# Mutating a nanobody against a *Francisella philomiragia* protein

The target is a 25-like lysozyme family protein from *Francisella philomiragia*, possibly a single domain of it.

Target sequence: MAYDRETGKQINDYIANIKQQITEILQTPKTTRLKNRKYGCELYKLIDKPINEQLKREVVRIVYEAIVEQLSQVKVLQVLVEVEFGKLVIHIEFEVNNQIDNTDVAIGNIYG

Starting nanobody (VHH): EVQLVESGGGLVQAGGSLRLSCVASGITDDFYVLAWYRQPPGNERDWVATISPKYSNYADSVKGRFTVSRDNAKNTLYLQMNSLEPEDTATYYCWDLALQIWGQGTLVTVSS

Folding the sequences together gives this model.
């Protein structure tokens, strides 16, 4: 499986590295790394729950807490959740070193 | 329908303390992530603090002086403000990260 060589770039700067770490945290179920069981998030606990506003708030909570627990330099400003059949798309707006940036993370397409 | 109502603002002398409240009506779960913002006169809104069930996070300008807390039984977010300074003068707003809604604000004036 190729890593992200299709962009033709190594990820070289600090903000790009932060975005990559956010993506990896959200796509890794907690306890799958035996030597770092705190790594990842608990989104897997929502697999069987009904899709509604309560689910969206729960996703926002899980995402916010996973990022602030594991990336103390990141201030999470906004988390928007889009739910499509078979996937979650999570938009995160964050601040690092007084710079605001954002990234999107897709969940579900990786399992499917 | 979710609504956020702030209260507790007023006039206080520099060095004093004040506690703000934000009642989040219409929320029926403990998953919410809420933030305080403030808007000094003639300026844009600035992030102050965010709280989730597990974590709280603060802007550098208020760290050590302000404490955010929550009472889930009352669906209420609090901001305890100590060692107030004239630059803390602002309208303080409550913000829900998941629903992207604001309260109406409560004015805090800190006199020298």
């Amino acid at each position: 499986m190729a890593y992200d060589r299709e962009t033709g770039k190594q990820i070289n700067d600090y903000i790009a590295n932060i975005k990559q770490q956010i993506t990896e945290i959200l796509q890794t179920p907690k306890t799958t790394r035996l030597k770092n069981r705190k790594y990842g998030c608990e989104l897997y606990k929502l697999i069987d729950k009904p899709i509604n506003e309560q689910l969206k708030r729960e996703v926002v909570r899980i995402v916010y807490e996973a990022i602030v627990e594991q990336l103390s330099q990141v201030k999470v400003l906004q988390v928007l959740v889009e739910v499509e059949f078979g996937k979650l798309v999570i938009h995160i707006e964050f601040e690092v070193n007084n710079q605001i940036d954002n990234t999107d993370v897709a969940i579900g397409n990786i399992y499917g | 329908e979710v609504q956020l109502v702030e209260s507790g603002g007023g006039l206080v002398q520099a060095g004093g303390s004040l506690r703000l409240s934000c009642v989040a009506s219409g929320i029926t779960d403990d998953f919410y992530v809420l933030a305080w913002y403030r808007q000094p006169p003639g300026n844009e809104r600035d992030w102050v603090a965010t709280i989730s069930p597990k974590y709280s996070n603060y802007a550098d300008s208020v760290k050590g002086r302000f404490t955010v807390s929550r009472d889930n039984a009352k669906n209420t977010l609090y901001l305890q403000m100590n060692s107030l300074e004239p630059e803390d003068t602002a309208t303080y707003y409550c913000w829900d990260l998941a629903l992207q809604i604001w309260g109406q604000g409560t004015l805090v004036t800190v006199s020298s």

Numbering is sequential along each chain. The site combines a helical face of the target, from Glu53 to Glu69, with strand residues Lys75 to Glu82. All structures and binding outcomes here are computed rather than measured. Each round mutates the parent, the best binder so far, and is compared with it.

## Round 1: Pro53Leu and Tyr55Gln

With Pro53Leu and Tyr55Gln in CDR2, predicted binding stays put. Leu53 keeps proline's contact with target Arg61 and adds a backbone hydrogen bond to target Glu65. Tyr55 lies against the target's Glu65, Val68 and Glu69, whereas glutamine retains only Glu65, hydrogen bonding to its backbone. New polar contacts may offset the lost packing, and the parent stands.

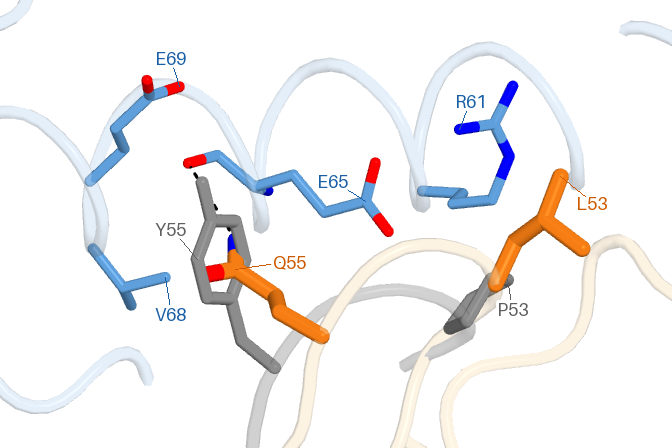
Pro53Leu and Tyr55Gln beside target Arg61, Glu65, Val68 and Glu69, with old side chains gray, new ones orange and target residues blue. Throughout, dashed lines are the polar contacts of just the one model drawn; a bond that most other predictions lack is treated as absent in the text.

## Round 2: Pro53Ile and Tyr55Arg

As for Pro53Ile with Tyr55Arg, the binder is predicted to bind worse. Ile53 makes the same contacts as Leu53. Arg55 rests on target Val68 and Glu69 but forms no salt bridge and leaves target Glu65, while binder Lys54 approaches the like charge of target Lys30. Either change could contribute, and the pair is discarded.

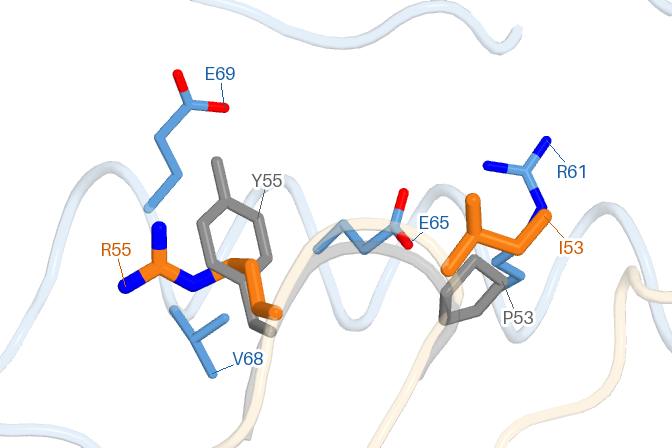
Pro53Ile and Tyr55Arg near target Arg61, Glu65, Val68 and Glu69.

## Round 3: Thr28Ser and Ala59Lys

Thr28Ser in CDR1 and Ala59Lys in CDR2 have a neutral influence on predicted binding. Before and after, residue 28 only grazes target Arg57 and residue 59 only grazes target Lys75. Both appear too peripheral to matter here, and neither mutation is kept.

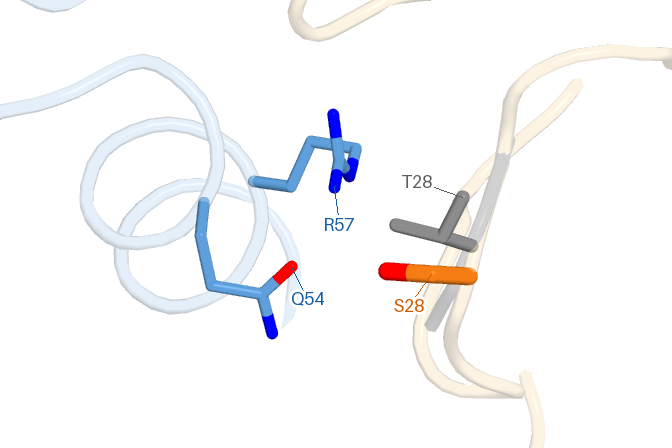
Thr28Ser near target Gln54 and Arg57.

## Round 4: Thr50Asn and Tyr55Gly

The Thr50Asn and Tyr55Gly variant is predicted to bind far worse. In the parent, these CDR2 residues cover target Tyr64 and the helix just beyond it. The variant cannot be placed reliably, so its contacts are unknown. Glycine removes a packing surface and may loosen the loop, but its effect is inseparable from asparagine's. The parent remains.

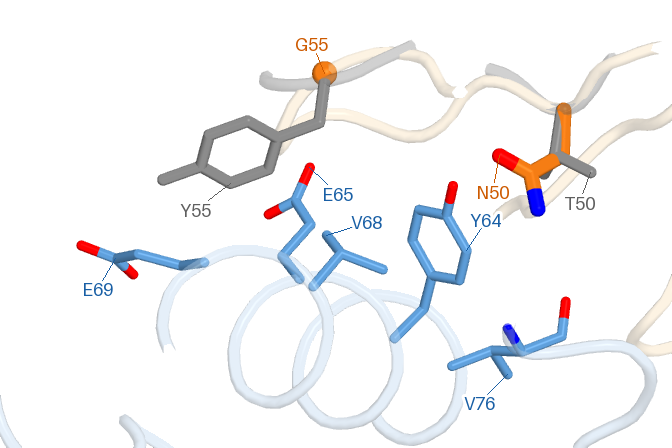
Thr50Asn and Tyr55Gly laid onto the parent's pose, near target Tyr64, Glu65, Val68 and Glu69.

## Round 5: Tyr32Leu and Asn57Arg

With Tyr32Leu in CDR1 and Asn57Arg in CDR2, predicted binding goes up. Tyr32 has no consistent partner, and leucine just reaches target Arg57. Binder Asn57 only skims target Tyr64 and Val68, whereas the longer arginine lies against Val68 and hydrogen bonds to its backbone. Carbonyls near a helix's end often have spare bonding capacity, which may suit arginine. Both mutations enter the new parent.

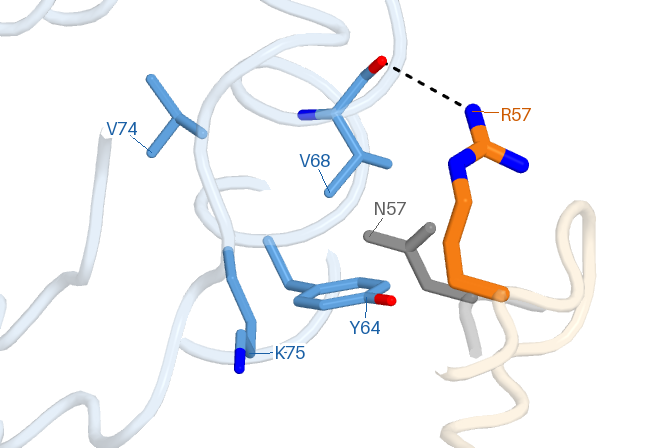
Asn57Arg beside target Tyr64, Val68, Val74 and Lys75.

## Round 6: Leu32Tyr and Tyr55Thr

As for Leu32Tyr with Tyr55Thr, the binder is expected to bind about as well as before. Restoring Tyr32 removes a marginal contact. Thr55 still meets the target's Glu65, Val68 and Glu69, though without tyrosine's hydrogen bond to Glu69. Tolerance of the reversion suggests that binder Arg57 supplied the previous gain, although Thr55 could mask a loss. The parent is unchanged.

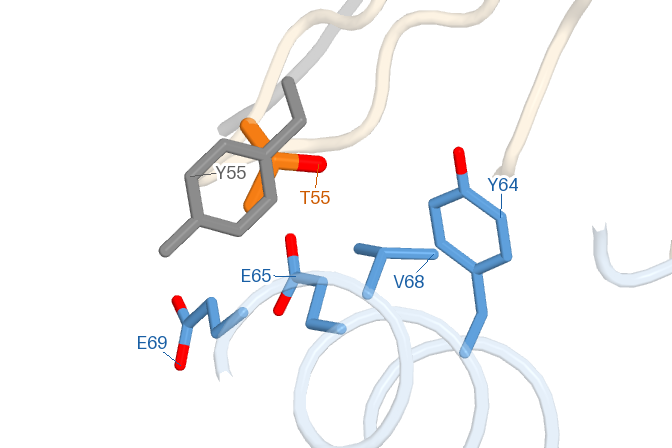
Tyr55Thr against target Tyr64, Glu65, Val68 and Glu69.

## Round 7: Leu97Ser

Leu97Ser in CDR3 favors binding in the prediction. Leucine rests on target Tyr64, while serine instead hydrogen bonds to the backbone of target Val79. The binder's framework also engages the strand, with Tyr37 bonding to the backbone of target Leu77 and Trp47 packing against that residue. A small polar side chain plausibly satisfies the strand's exposed backbone and lets the surfaces settle together. Ser97 is carried forward.

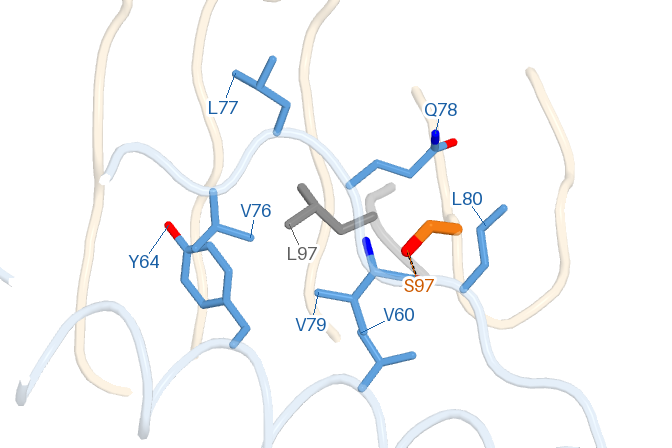
Leu97Ser among target Val60, Tyr64, Leu77 and Val79.

## Round 8: Asp30Gly

The Asp30Gly variant is predicted to bind about the same. This CDR1 aspartate has no stable partner, and glycine only brushes target Arg57, so the charge appears dispensable. Binder Trp95 loses its hydrogen bond to target Gln78 without evident cost. The parent stands.

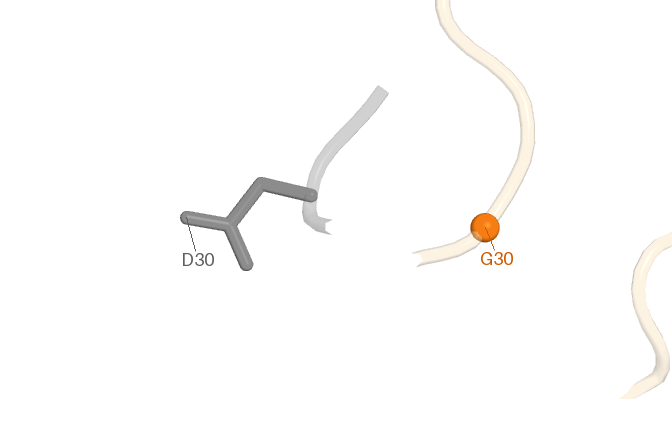
Asp30Gly, with the parent laid onto the new pose and no target residue close enough to draw.

## Round 9: Phe31Leu and Ser97His

With Phe31Leu in CDR1 and Ser97His in CDR3, predicted binding holds level. Residue 31 goes from no lasting contact to grazing target Arg57. His97 preserves the bond to the target's Val79 backbone and adds packing on its Val60 and Gln78, suggesting that a larger polar residue also fits. The salt bridge to target Arg57 passes from binder Asp29 to Asp96. Neither mutation is retained.

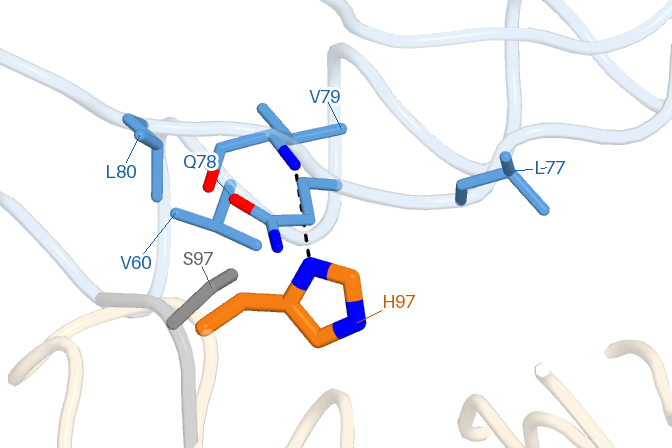
Ser97His beside target Val60, Gln78 and Val79.

## Round 10: Asp96Gly

As for Asp96Gly in CDR3, the binder is predicted to bind far worse. The parent's aspartate makes only slight contact with target Arg57, and the variant has no reliable pose. So small a contact does not explain the loss. Aspartate may offer a useful countercharge, or glycine may make the loop too flexible. Asp96 stays.

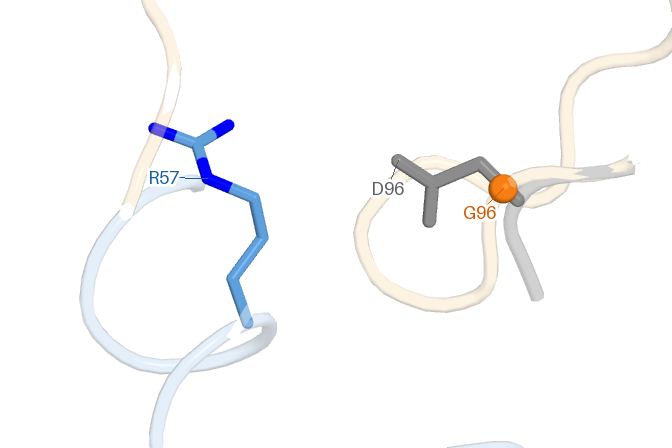
Asp96Gly laid onto the parent's pose, near target Arg57.

## Round 11: Leu99Phe

Leu99Phe in CDR3 disfavors predicted binding. Leucine packs against target Glu53, but phenylalanine shifts to target Arg57. Binder Ala98 also leaves target Val60, and the Trp95 bond to target Gln78 disappears. The large nonpolar ring seems to fit this charged patch poorly, and it is not kept.

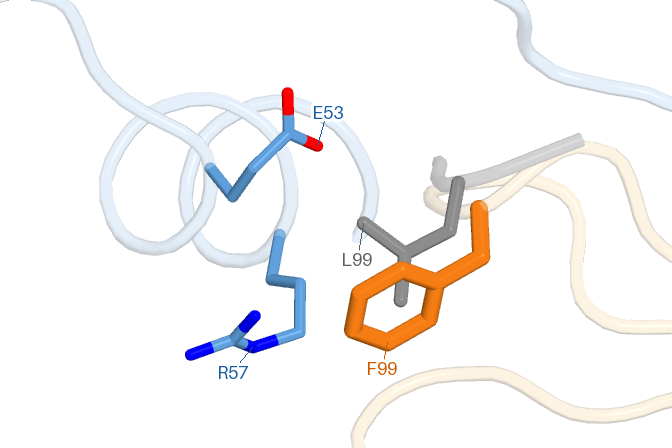
Leu99Phe beside target Glu53 and Arg57.

## Round 12: Tyr58Phe and Leu99Phe

The Tyr58Phe and Leu99Phe variant is expected to bind worse. Removing the hydroxyl from CDR2 residue 58 ends a faint contact with target Lys75. Phe99 again trades target Glu53 for Arg57, and since it is unfavorable alone, it could account for the result. The parent remains.

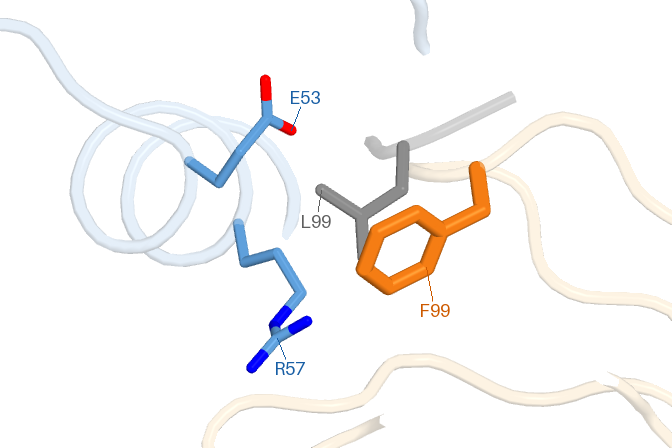
Leu99Phe in the double mutant, near target Glu53 and Arg57.

## Round 13: Ser97Leu and Gln100Lys

With Ser97Leu and Gln100Lys in CDR3, predicted binding goes down. Leu97 touches the target's Tyr64, Leu77 and Gln78 and bonds to its Val79 through the main chain, but has no polar side chain to offer. Lys100, like glutamine, lies on target Leu80 without a salt bridge. The result agrees with the advantage of serine in round 7, although lysine may contribute. Both are discarded.

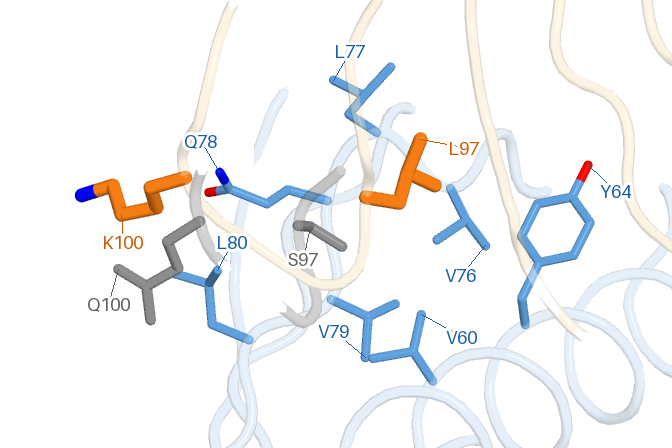
Ser97Leu and Gln100Lys near target Tyr64, Leu77, Gln78, Val79 and Leu80.

## Round 14: Leu99His

As for Leu99His, predicted binding ends up about the same. Histidine keeps leucine's contact with target Glu53 while also packing on and hydrogen bonding to target Arg57. Compared with phenylalanine, this suggests that a ring is tolerated if it is polar and stays on Glu53. The parent is unchanged.

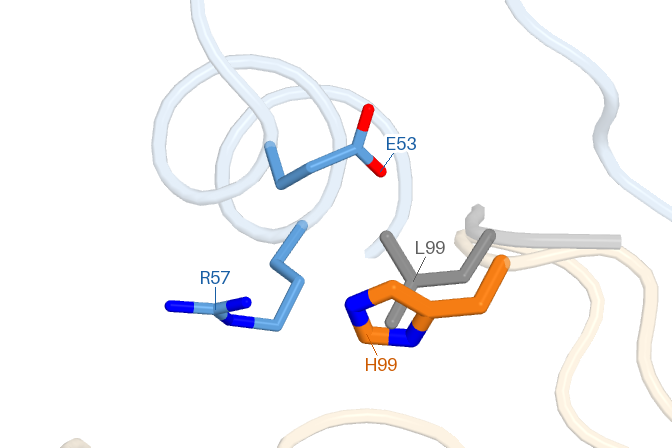
Leu99His beside target Glu53 and Arg57.

## Round 15: Tyr58Phe and Ala98Leu

Tyr58Phe in CDR2 and Ala98Leu in CDR3 together disfavor predicted binding. Phe58 again loses touch with target Lys75. Alanine sits against target Arg57 and Val60, and leucine extends to target Lys56 as well. However, binder Asp29 loses its salt bridge to target Arg57, and Leu99 leaves target Glu53. Crowding at position 98 is plausible, though not isolated here. The parent stands.

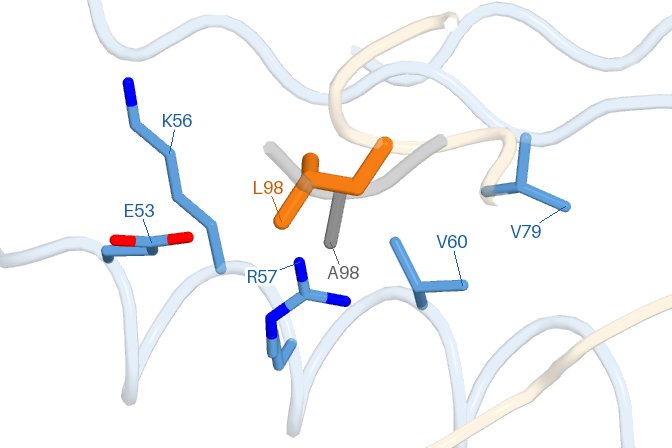
Ala98Leu against target Lys56, Arg57 and Val60.

## Round 16: Ala98Trp

The Ala98Trp variant is predicted to bind far worse. Tryptophan spreads beyond alanine's partners to the target's Glu53, Lys56 and Val81, while binder Trp95 and Leu99 lose their contacts with target Gln78 and Glu53. The bulky ring probably pushes CDR3 out of position despite touching more of the target. Ala98 stays.

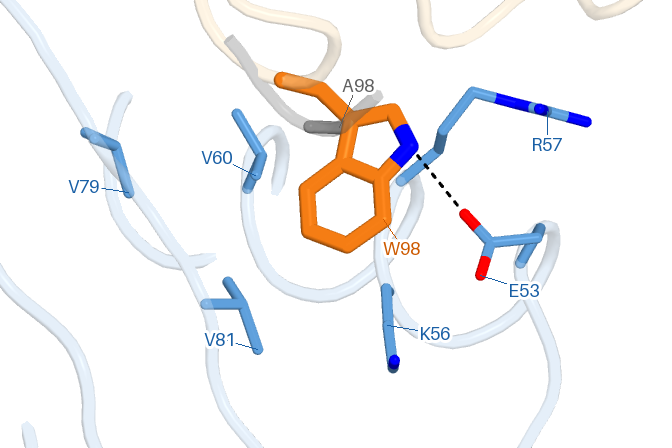
Ala98Trp among target Glu53, Lys56, Arg57, Val60 and Val81.

## Round 17: Leu99Val and Gln100Arg

With Leu99Val and Gln100Arg in CDR3, predicted binding rises. The smaller valine maintains contact with target Glu53. Arginine keeps glutamine's packing on target Leu80 and adds a salt bridge to target Glu82, which Lys100 does not form. Binder Asp96 also replaces Asp29 as the partner of target Arg57. The added charge pair is a plausible cause, but neither mutation is tested alone. Both enter the new parent.

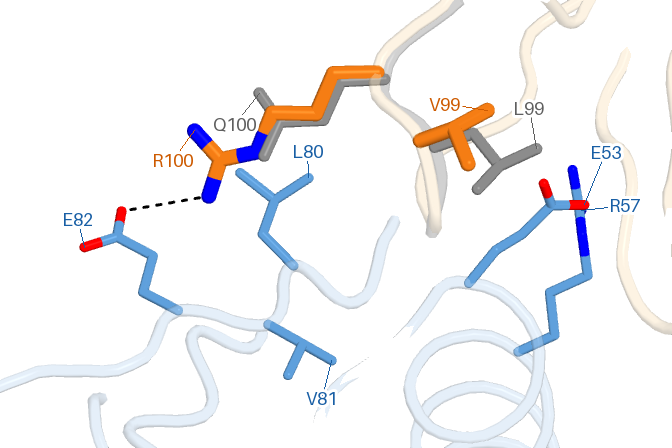
Leu99Val and Gln100Arg near target Glu53, Arg57, Leu80 and Glu82.

## Round 18: Thr50Ser and Ala98Tyr

As for Thr50Ser in CDR2 with Ala98Tyr in CDR3, the binder is predicted to bind far worse. Ser50 exchanges packing on target Tyr64 for a hydrogen bond. Tyr98 bonds to target Glu53 and spreads over Lys56, Arg57 and Val60, but binder Ser97 and Trp95 lose their hydrogen bonds to the strand. The resemblance to Ala98Trp implicates bulk, without excluding an effect of Ser50. The parent remains.

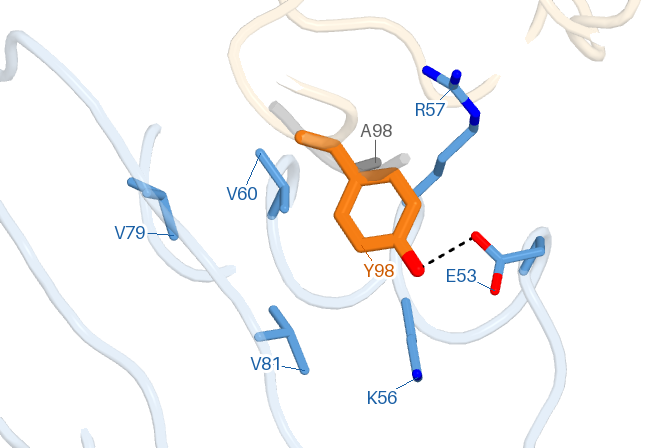
Ala98Tyr among target Glu53, Lys56, Arg57 and Val60.

## The resulting design

The best design is that of round 17, carrying Tyr32Leu, Asn57Arg, Leu97Ser, Leu99Val and Gln100Arg. It is predicted to bind far better than the starting nanobody, and its interface is modelled with confidence.

Final sequence: EVQLVESGGGLVQAGGSLRLSCVASGITDDFLVLAWYRQPPGNERDWVATISPKYSRYADSVKGRFTVSRDNAKNTLYLQMNSLEPEDTATYYCWDSAVRIWGQGTLVTVSS

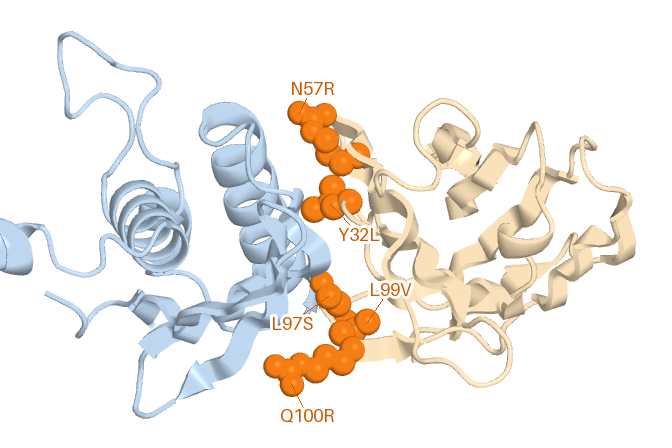
The final complex, with the target pale blue, the binder pale orange and side chains that differ from the start shown as orange spheres.

## What the target asks of a binder

The predictions favor a binder that engages both helix and strand. Along the helix, binder Leu32 and Val33 pack around target Arg61, while Thr50, Ser52 and Tyr55 cover target Tyr64 through Glu69. Position 55 appears to accept tyrosine, threonine or glutamine, each of which stays on target Glu65, and an arginine at binder position 57 reaches target Val68.

At the strand, the predictions favor a polar residue at 97, serine or possibly histidine, bonding to the backbone of target Val79, with framework Tyr37 and Trp47 meeting target Leu77. The rest of CDR3 is best served by aspartate at 96 opposite target Arg57, a small alanine at 98, valine, leucine or histidine at 99 against target Glu53, and arginine at 100 reaching target Glu82.

They disfavor glycine at 96, leucine at 97, bulk at 98 and phenylalanine at 99, as well as the pairs Ile53 with Arg55 and Asn50 with Gly55. On this target, a larger side chain seems useful only when its neighbors can stay in place.